A binder for this site on the DNA translocase FtsK of Cytobacillus firmus must reconcile two kinds of chemistry. Exposed hydrophobic side chains and a proline-containing loop offer surfaces to cover, but among them lie charged and polar groups that are costly to remove from water without a partner.

The target sequence is: MRRITKSVANERYVEGQQVVIDEQTASISLLQRRLRIGFISAVMIMDRMEEEGVVGPYNGPLPREVLVKKHRSDN

The starting design, a helical minibinder of 94 residues, is: MSELERYRREVARRFREANEAFARAFEREFAKIPSDDDERIAEQFEVRNAFVRASDEFIEEVAREDPEAARRLIEVQDEIGRVIARLYREARAR

This is the structural model for those sequences.
């Protein structure tokens, strides 16, 4: 279980990061739906994004901040 | 307060109640699972996954007509998701 979940989180990290940046929303349920992954894999992706400065730390009852802004690259 | 704002608050309140009830039941069942029983832990989180999937369908329906109401539901879901994530982290640290 842990090795499979960690493997999914590693393989889907870049896609998950893109989803969070594009939507400007640090949401575990968004990751689950868009990536079609389980809750634990989404938690691992979110934790890695915090470590890498993509999202802010746990913010109590409020969502984490998204620290990397969506670029104007949608020409 | 407008009728639209009252509607938004009521929808969010009911959604929060369902999410909190889920979290309480989830915590009770999860506490029965040994921290090294990976298979049962995974099975319990499939229950969470099903709840999230059903909630996302409802959120999408709300979003079609009232994006701000949907945003409030997402905030509730994420708050409860952090509670459940904490349960997972604590179990793996044991």
């Amino acid at each position: 279980m842990r090795r499979i979940t960690k493997s999914v989180a590693n393989e889907r990290y870049v896609e998950g990061q893109q989803v969070v940046i594009d939507e400007q929303t640090a949401s575990i349920s968004l990751l689950q739906r868009r990536l079609r992954i389980g809750f634990i894999s989404a938690v691992m992706i979110m934790d890695r994004m915090e470590e890498e400065g993509v999202v802010g730390p746990y913010n109590g009852p409020l969502p984490r901040e998204v620290l990397v802004k969506k670029h104007r690259s949608d020409n | 307060m407008s009728e639209l704002e009252r509607y938004r608050r009521e929808v969010a309140r009911r959604f929060r109640e369902a999410n909190e009830a889920f979290a309480r039941a989830f915590e009770r069942e999860f506490a029965k699972i040994p921290s090294d029983d990976d298979e049962r832990i995974a099975e319990q989180f499939e229950v969470r996954n099903a709840f999230v999937r059903a909630s996302d369908e409802f959120i999408e329906e709300v979003a079609r007509e009232d994006p701000e109401a949907a945003r409030r539901l997402i905030e509730v879901q994420d708050e409860i998701g952090r509670v459940i994530a904490r349960l997972y982290r604590e179990a793996r640290a044991r």

The binder's second and third helices face the target. Its Phe45, Arg48, Ile84 and Ala85 gather around target Phe39, while its Glu60 and Arg89 form salt bridges with target Arg33 and Asp47, respectively. Each variant is made from, and compared with, the best design so far, called the incumbent. All structures and outcomes here are computed estimates that only experiments could confirm.

E60R+Q77N+R82D underperforms the starting design in silico. In the incumbent, Glu60 pairs with target Arg33, Gln77 rests on Ser29, and Arg82 touches Tyr58 and hydrogen-bonds to the Pro61 backbone. The charge reversals plausibly spoil both polar interactions, but the variant cannot be placed reliably on the target, and the changes cannot be judged separately.

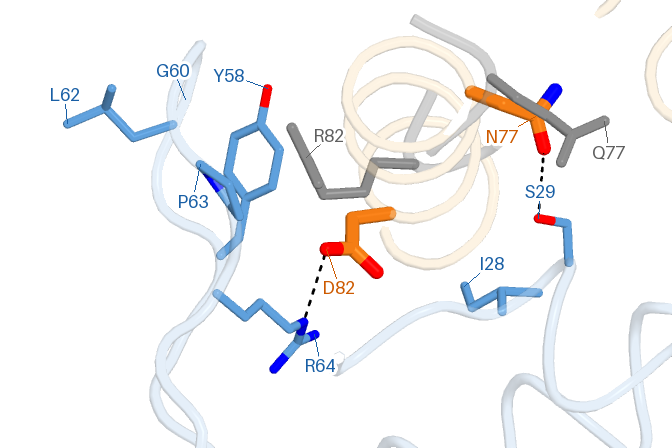
R82D and Q77N are shown near target Ser29, Tyr58 and Leu62, with old side chains gray, new ones orange and target residues blue. Throughout, dashed lines are the polar contacts of just the one model drawn; the text goes by what most predictions agree on, which may be fewer bonds.

D78S+R82K+R92K is expected to reduce affinity. Binder Asp78 only grazes target Ser27 and Ile28, and Arg92 lies near the like-charged target Arg2. Lysine preserves the charge at 82 but may not reproduce arginine's hydrogen bond to the target loop. Without a dependable model of the complex, this remains conjecture.

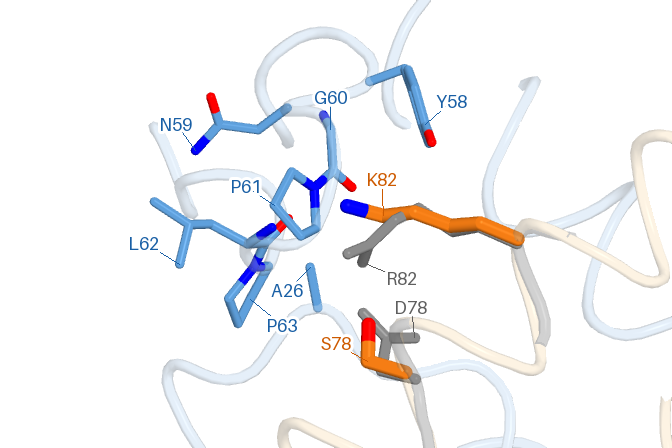
R82K and D78S are overlaid on the earlier pose near target Ala26, Tyr58 and Pro61.

R48S+D78S+E79K is inferior by the score. Serine at 48 removes a long side chain that lay against target Phe39, whereas binder Asp78 made little contact and Glu79 none that persisted. Lost packing is one possible cause, although the new binding geometry is uncertain.

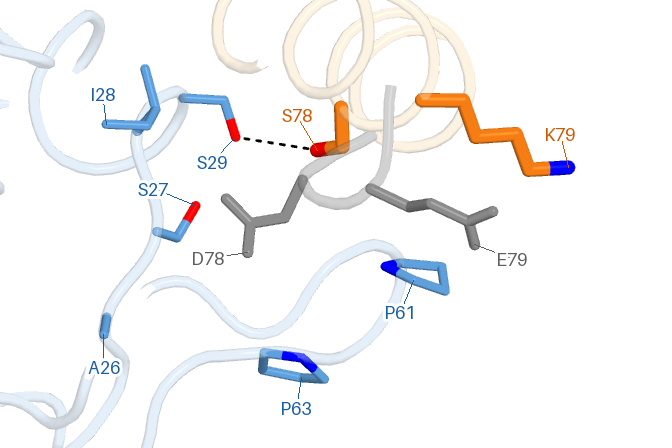
D78S and E79K appear beside target Ser27, Ile28, Ser29 and Pro61.

D56T is expected to enhance affinity and becomes the incumbent. Both side chains lie against target Arg33 from the second helix, but with threonine the binder shifts. Its Val52 now meets target Gln32, its Asp78 forms a salt bridge with Arg33, and its Tyr88 reaches Phe39, while Arg48 loses its packing there. The benefit seems to come from this reseating of the interface.

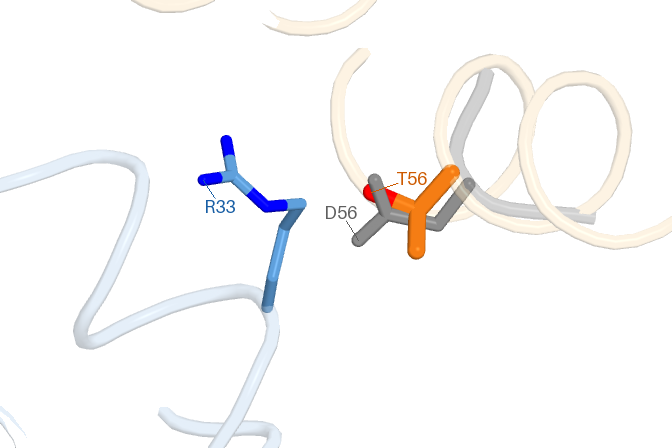
D56T is shown at target Arg33, with the old binder laid onto the new pose.

P67E+R86V outperforms the incumbent in silico by a wide margin, and both changes are kept. Binder position 67 has no lasting target contact before or after. On the third helix, Arg86 only brushed target Tyr58, whereas Val86 sits against Gly60 and Pro61, and binder Arg82 gains packing with Pro61 and Leu62. A compact nonpolar group probably suits this loop, though an indirect contribution from P67E cannot be excluded.

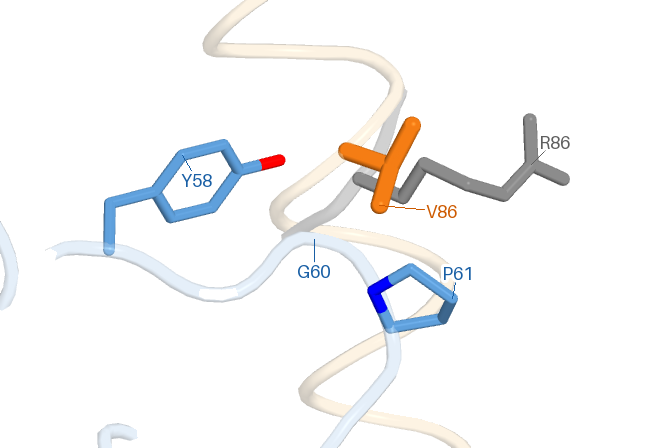
R86V faces target Tyr58, Gly60 and Pro61.

V86I is far less likely to bind, by the model. Isoleucine is only one methylene group larger, yet the binder shifts and position 86 loses its hold on target Gly60 and Pro61 without finding another. The fit against the loop appears to leave little spare room.

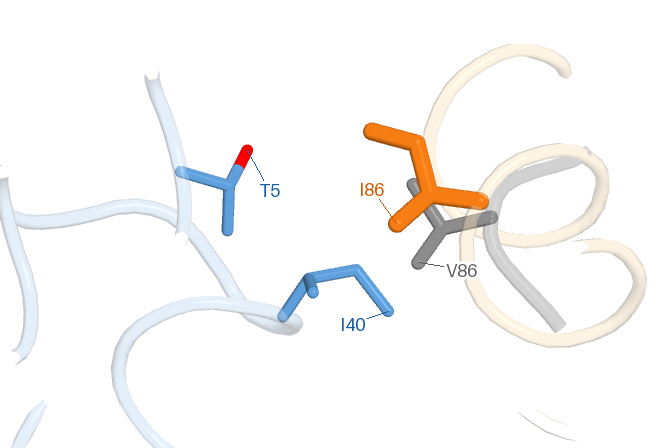
V86I is shown with target Thr5 and Ile40, the old binder laid onto the new pose.

N49L+V52T+R82E is expected to hurt greatly, and it yields no trustworthy bound structure. Binder Asn49 lay against target Gly38 and hydrogen-bonded to Gln32 and the Phe39 backbone, bonds that a leucine side chain cannot make. Threonine adds polarity where Val52 met Gln32, and glutamate replaces an arginine that ran along target Pro61, Leu62 and Pro63. Any of these could contribute.

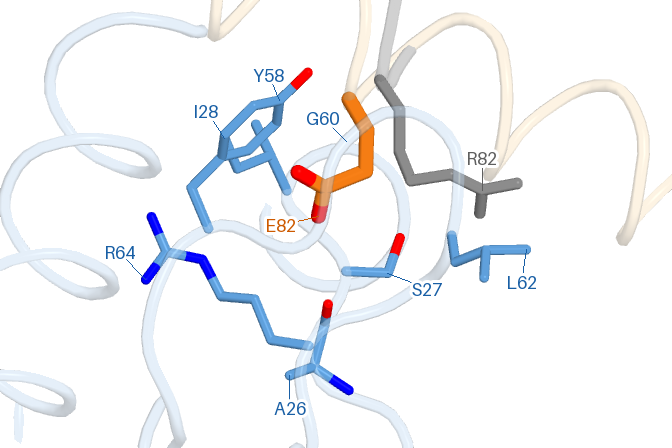
R82E is drawn among target Tyr58, Gly60, Leu62 and Arg64.

T56Y+D78N is far inferior by the score. Both positions serve target Arg33 in the incumbent: Thr56 leans on it, and Asp78 pairs with its charge while hydrogen-bonding to target Ser27. A bulky ring may crowd the arginine just as asparagine withdraws its countercharge, but the variant's placement is too uncertain to show this.

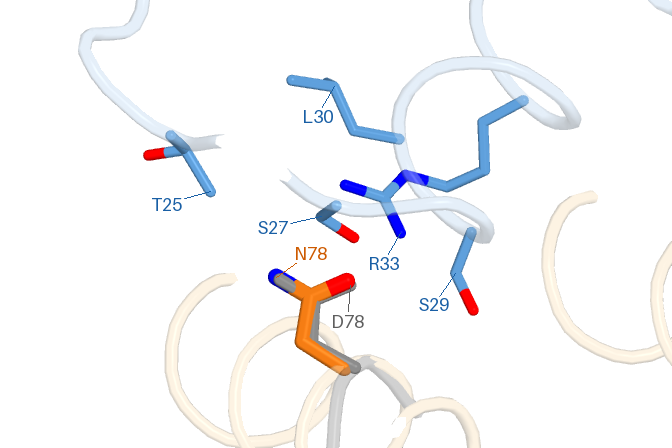
D78N is overlaid on the earlier pose near target Ser27, Ser29 and Arg33.

A31S+E61R+A85E is more likely to bind, by the model, and all three changes pass into the incumbent. Binder positions 31 and 61 make no sustained target contact in either form. Ala85 touched target Phe39, whereas the longer Glu85 lies along Ile28 and Tyr58 and forms a salt bridge with Arg64. This union of packing and charge pairing is a plausible explanation, although the variant does not isolate it.

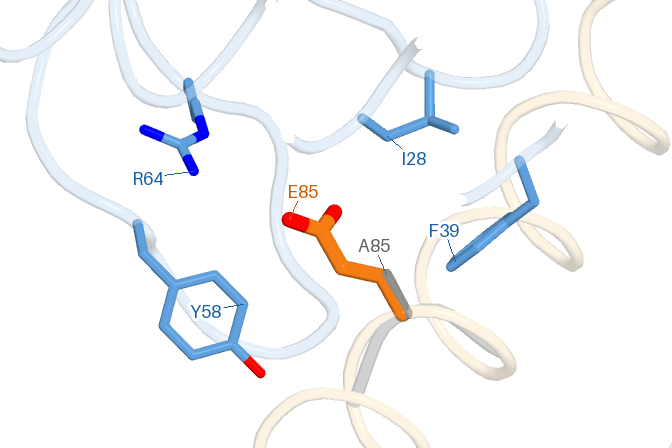
A85E is surrounded by target Ile28, Phe39, Tyr58 and Arg64.

F45Y+V86N underperforms in silico. The ring at binder position 45 still meets target Phe39, but binder Ile84 no longer does. Asn86 gives up valine's packing against target Gly60 and Pro61 for a hydrogen bond to Tyr58. The new bond apparently fails to repay the lost nonpolar contact.

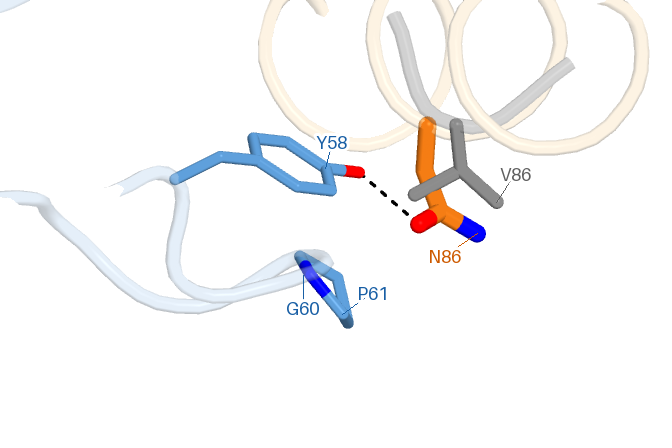
V86N appears with target Tyr58, Gly60 and Pro61.

R48Q leaves predicted affinity about the same, so the incumbent stands. Binder Arg48 by now only skims target Ser29 and Phe39. Glutamine hydrogen-bonds to target Gln32 and rests on Phe39, and binder Phe45 gains contact with Ile40. The contacts do not explain why these additions bring no benefit.

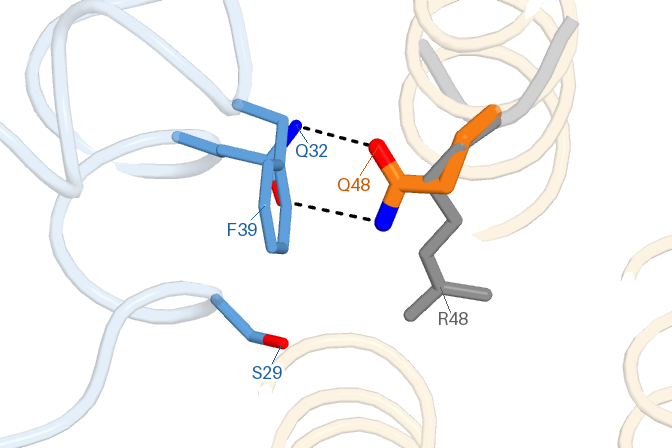
R48Q is shown beside target Ser29, Gln32 and Phe39.

D78S on its own is roughly equivalent by the score and is not adopted. Serine exchanges aspartate's bonds to target Ser27 and Arg33 for a hydrogen bond to Ser29, while the backbone hydrogen bond between binder Gln77 and Ser29 disappears. In this setting the salt bridge seems dispensable, at least when another polar contact replaces it.

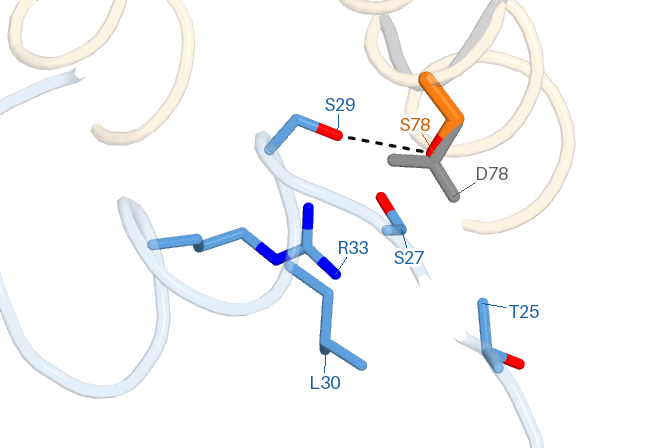
D78S is drawn with target Ser27, Ser29 and Arg33.

Q77N+E85Q is expected to reduce affinity. The shorter Asn77 retains a hydrogen bond to target Arg33 but loses glutamine's contacts with Ser29. Gln85 still lies against target Ile28 and Tyr58 and adds Phe39, yet, being neutral, it cannot form the salt bridge to Arg64. Each conservative change thus removes a specific interaction, and either loss may matter.

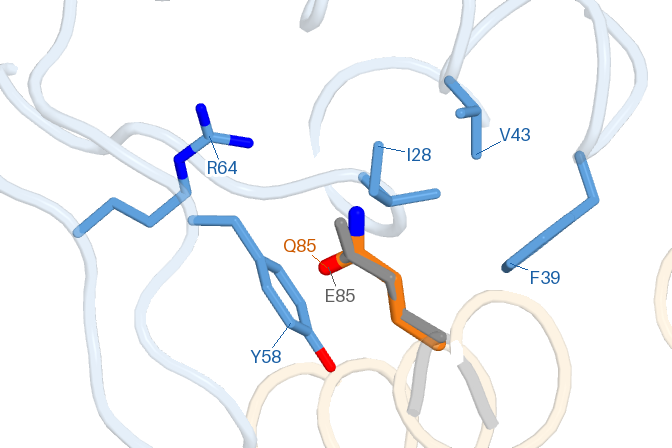
E85Q sits among target Ile28, Phe39, Tyr58 and Arg64.

T56I+Y88E underperforms severely in silico, with no reliable bound arrangement. Binder Tyr88 covered target Phe39, Ile40 and Val43, a hydrophobic patch that is probably a poor environment for a carboxylate. Isoleucine also adds bulk and removes a hydroxyl where Thr56 met target Arg33, so the responsibility may be shared.

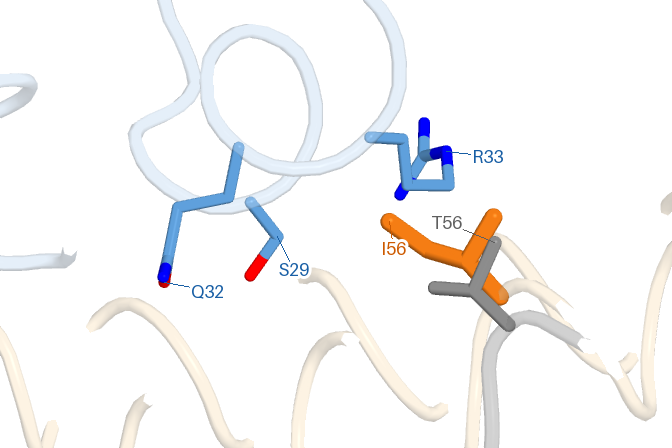
T56I is overlaid on the earlier pose near target Ser29, Gln32 and Arg33.

F45P+I84M is expected to hurt substantially. Both original side chains pressed against target Phe39; now Pro45 touches Ile40 instead and Met84 scarcely reaches the ring. Binder Arg48 regains contact with Phe39, but Asn49 parts from target Gly38 and Asp78 loses its salt bridge to Arg33. Poorer enclosure of Phe39 is a likely cost, and proline may also distort the second helix.

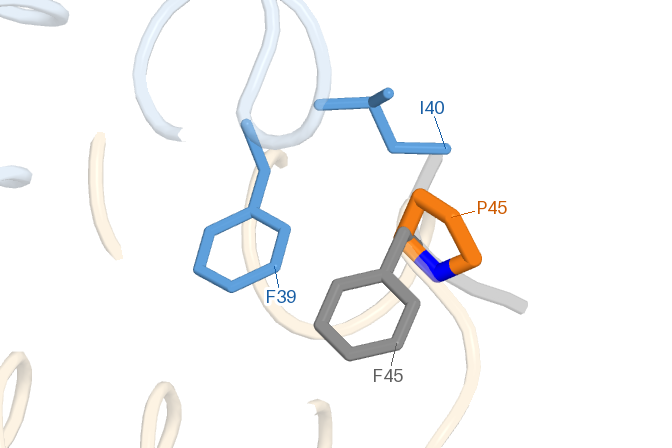
F45P is shown next to target Phe39 and Ile40.

I84L+E85Y is much less likely to bind, by the model. Leucine, although the same size as isoleucine, makes only marginal contact with target Phe39. Tyr85 keeps the packing against target Ile28 and Tyr58, adds Val43 and hydrogen-bonds to Asp47 and Arg64, but forfeits the salt bridge. Side-chain shape at 84 and charge at 85 may be worth more than these added contacts.

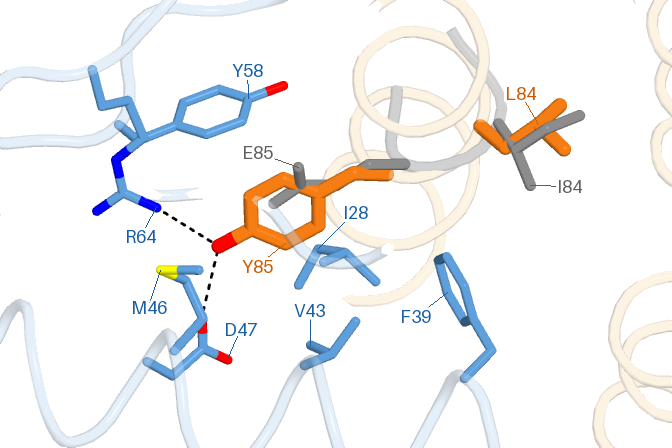
E85Y and I84L appear with target Phe39, Val43, Asp47, Tyr58 and Arg64.

The best design overall carries A31S+D56T+E61R+P67E+A85E+R86V. It is far superior to the start by the score, and its interface is predicted with confidence.

Its sequence is: MSELERYRREVARRFREANEAFARAFEREFSKIPSDDDERIAEQFEVRNAFVRASTEFIERVAREDEEAARRLIEVQDEIGRVIEVLYREARAR

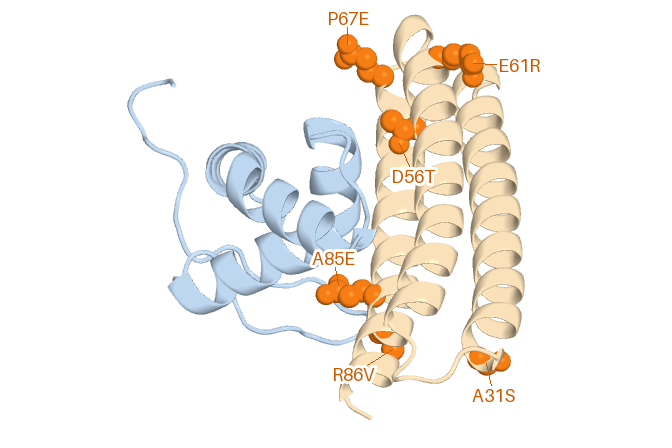
The final complex shows the target in pale blue and the binder in pale orange, with side chains that differ from the start as orange spheres.

The predictions favor a binder that surrounds target Phe39 with well-fitted hydrophobic groups, here Phe45, Ile84 and Tyr88, the last also covering Ile40 and Val43. Beside this cluster, the amide of binder Asn49 satisfies target Gln32 and the Phe39 backbone. At the target loop they favor a small nonpolar residue at binder position 86, where valine is far preferable to isoleucine, together with Arg82 extending along Pro61 to Pro63.

Around these surfaces, the favored design matches charges, with binder Glu85 facing target Arg64 and binder Arg89 facing Asp47. Near target Arg33 and Ser29 it uses a compact threonine at 56 and the reach of glutamine at 77, while position 78 accepts aspartate or serine and position 48 arginine or glutamine. The predictions discourage extra bulk at 86 and, less certainly because the changes came in combination, larger residues at 56, replacement of Arg82, loss of the charge at 85, and a carboxylate or proline in the cluster around Phe39.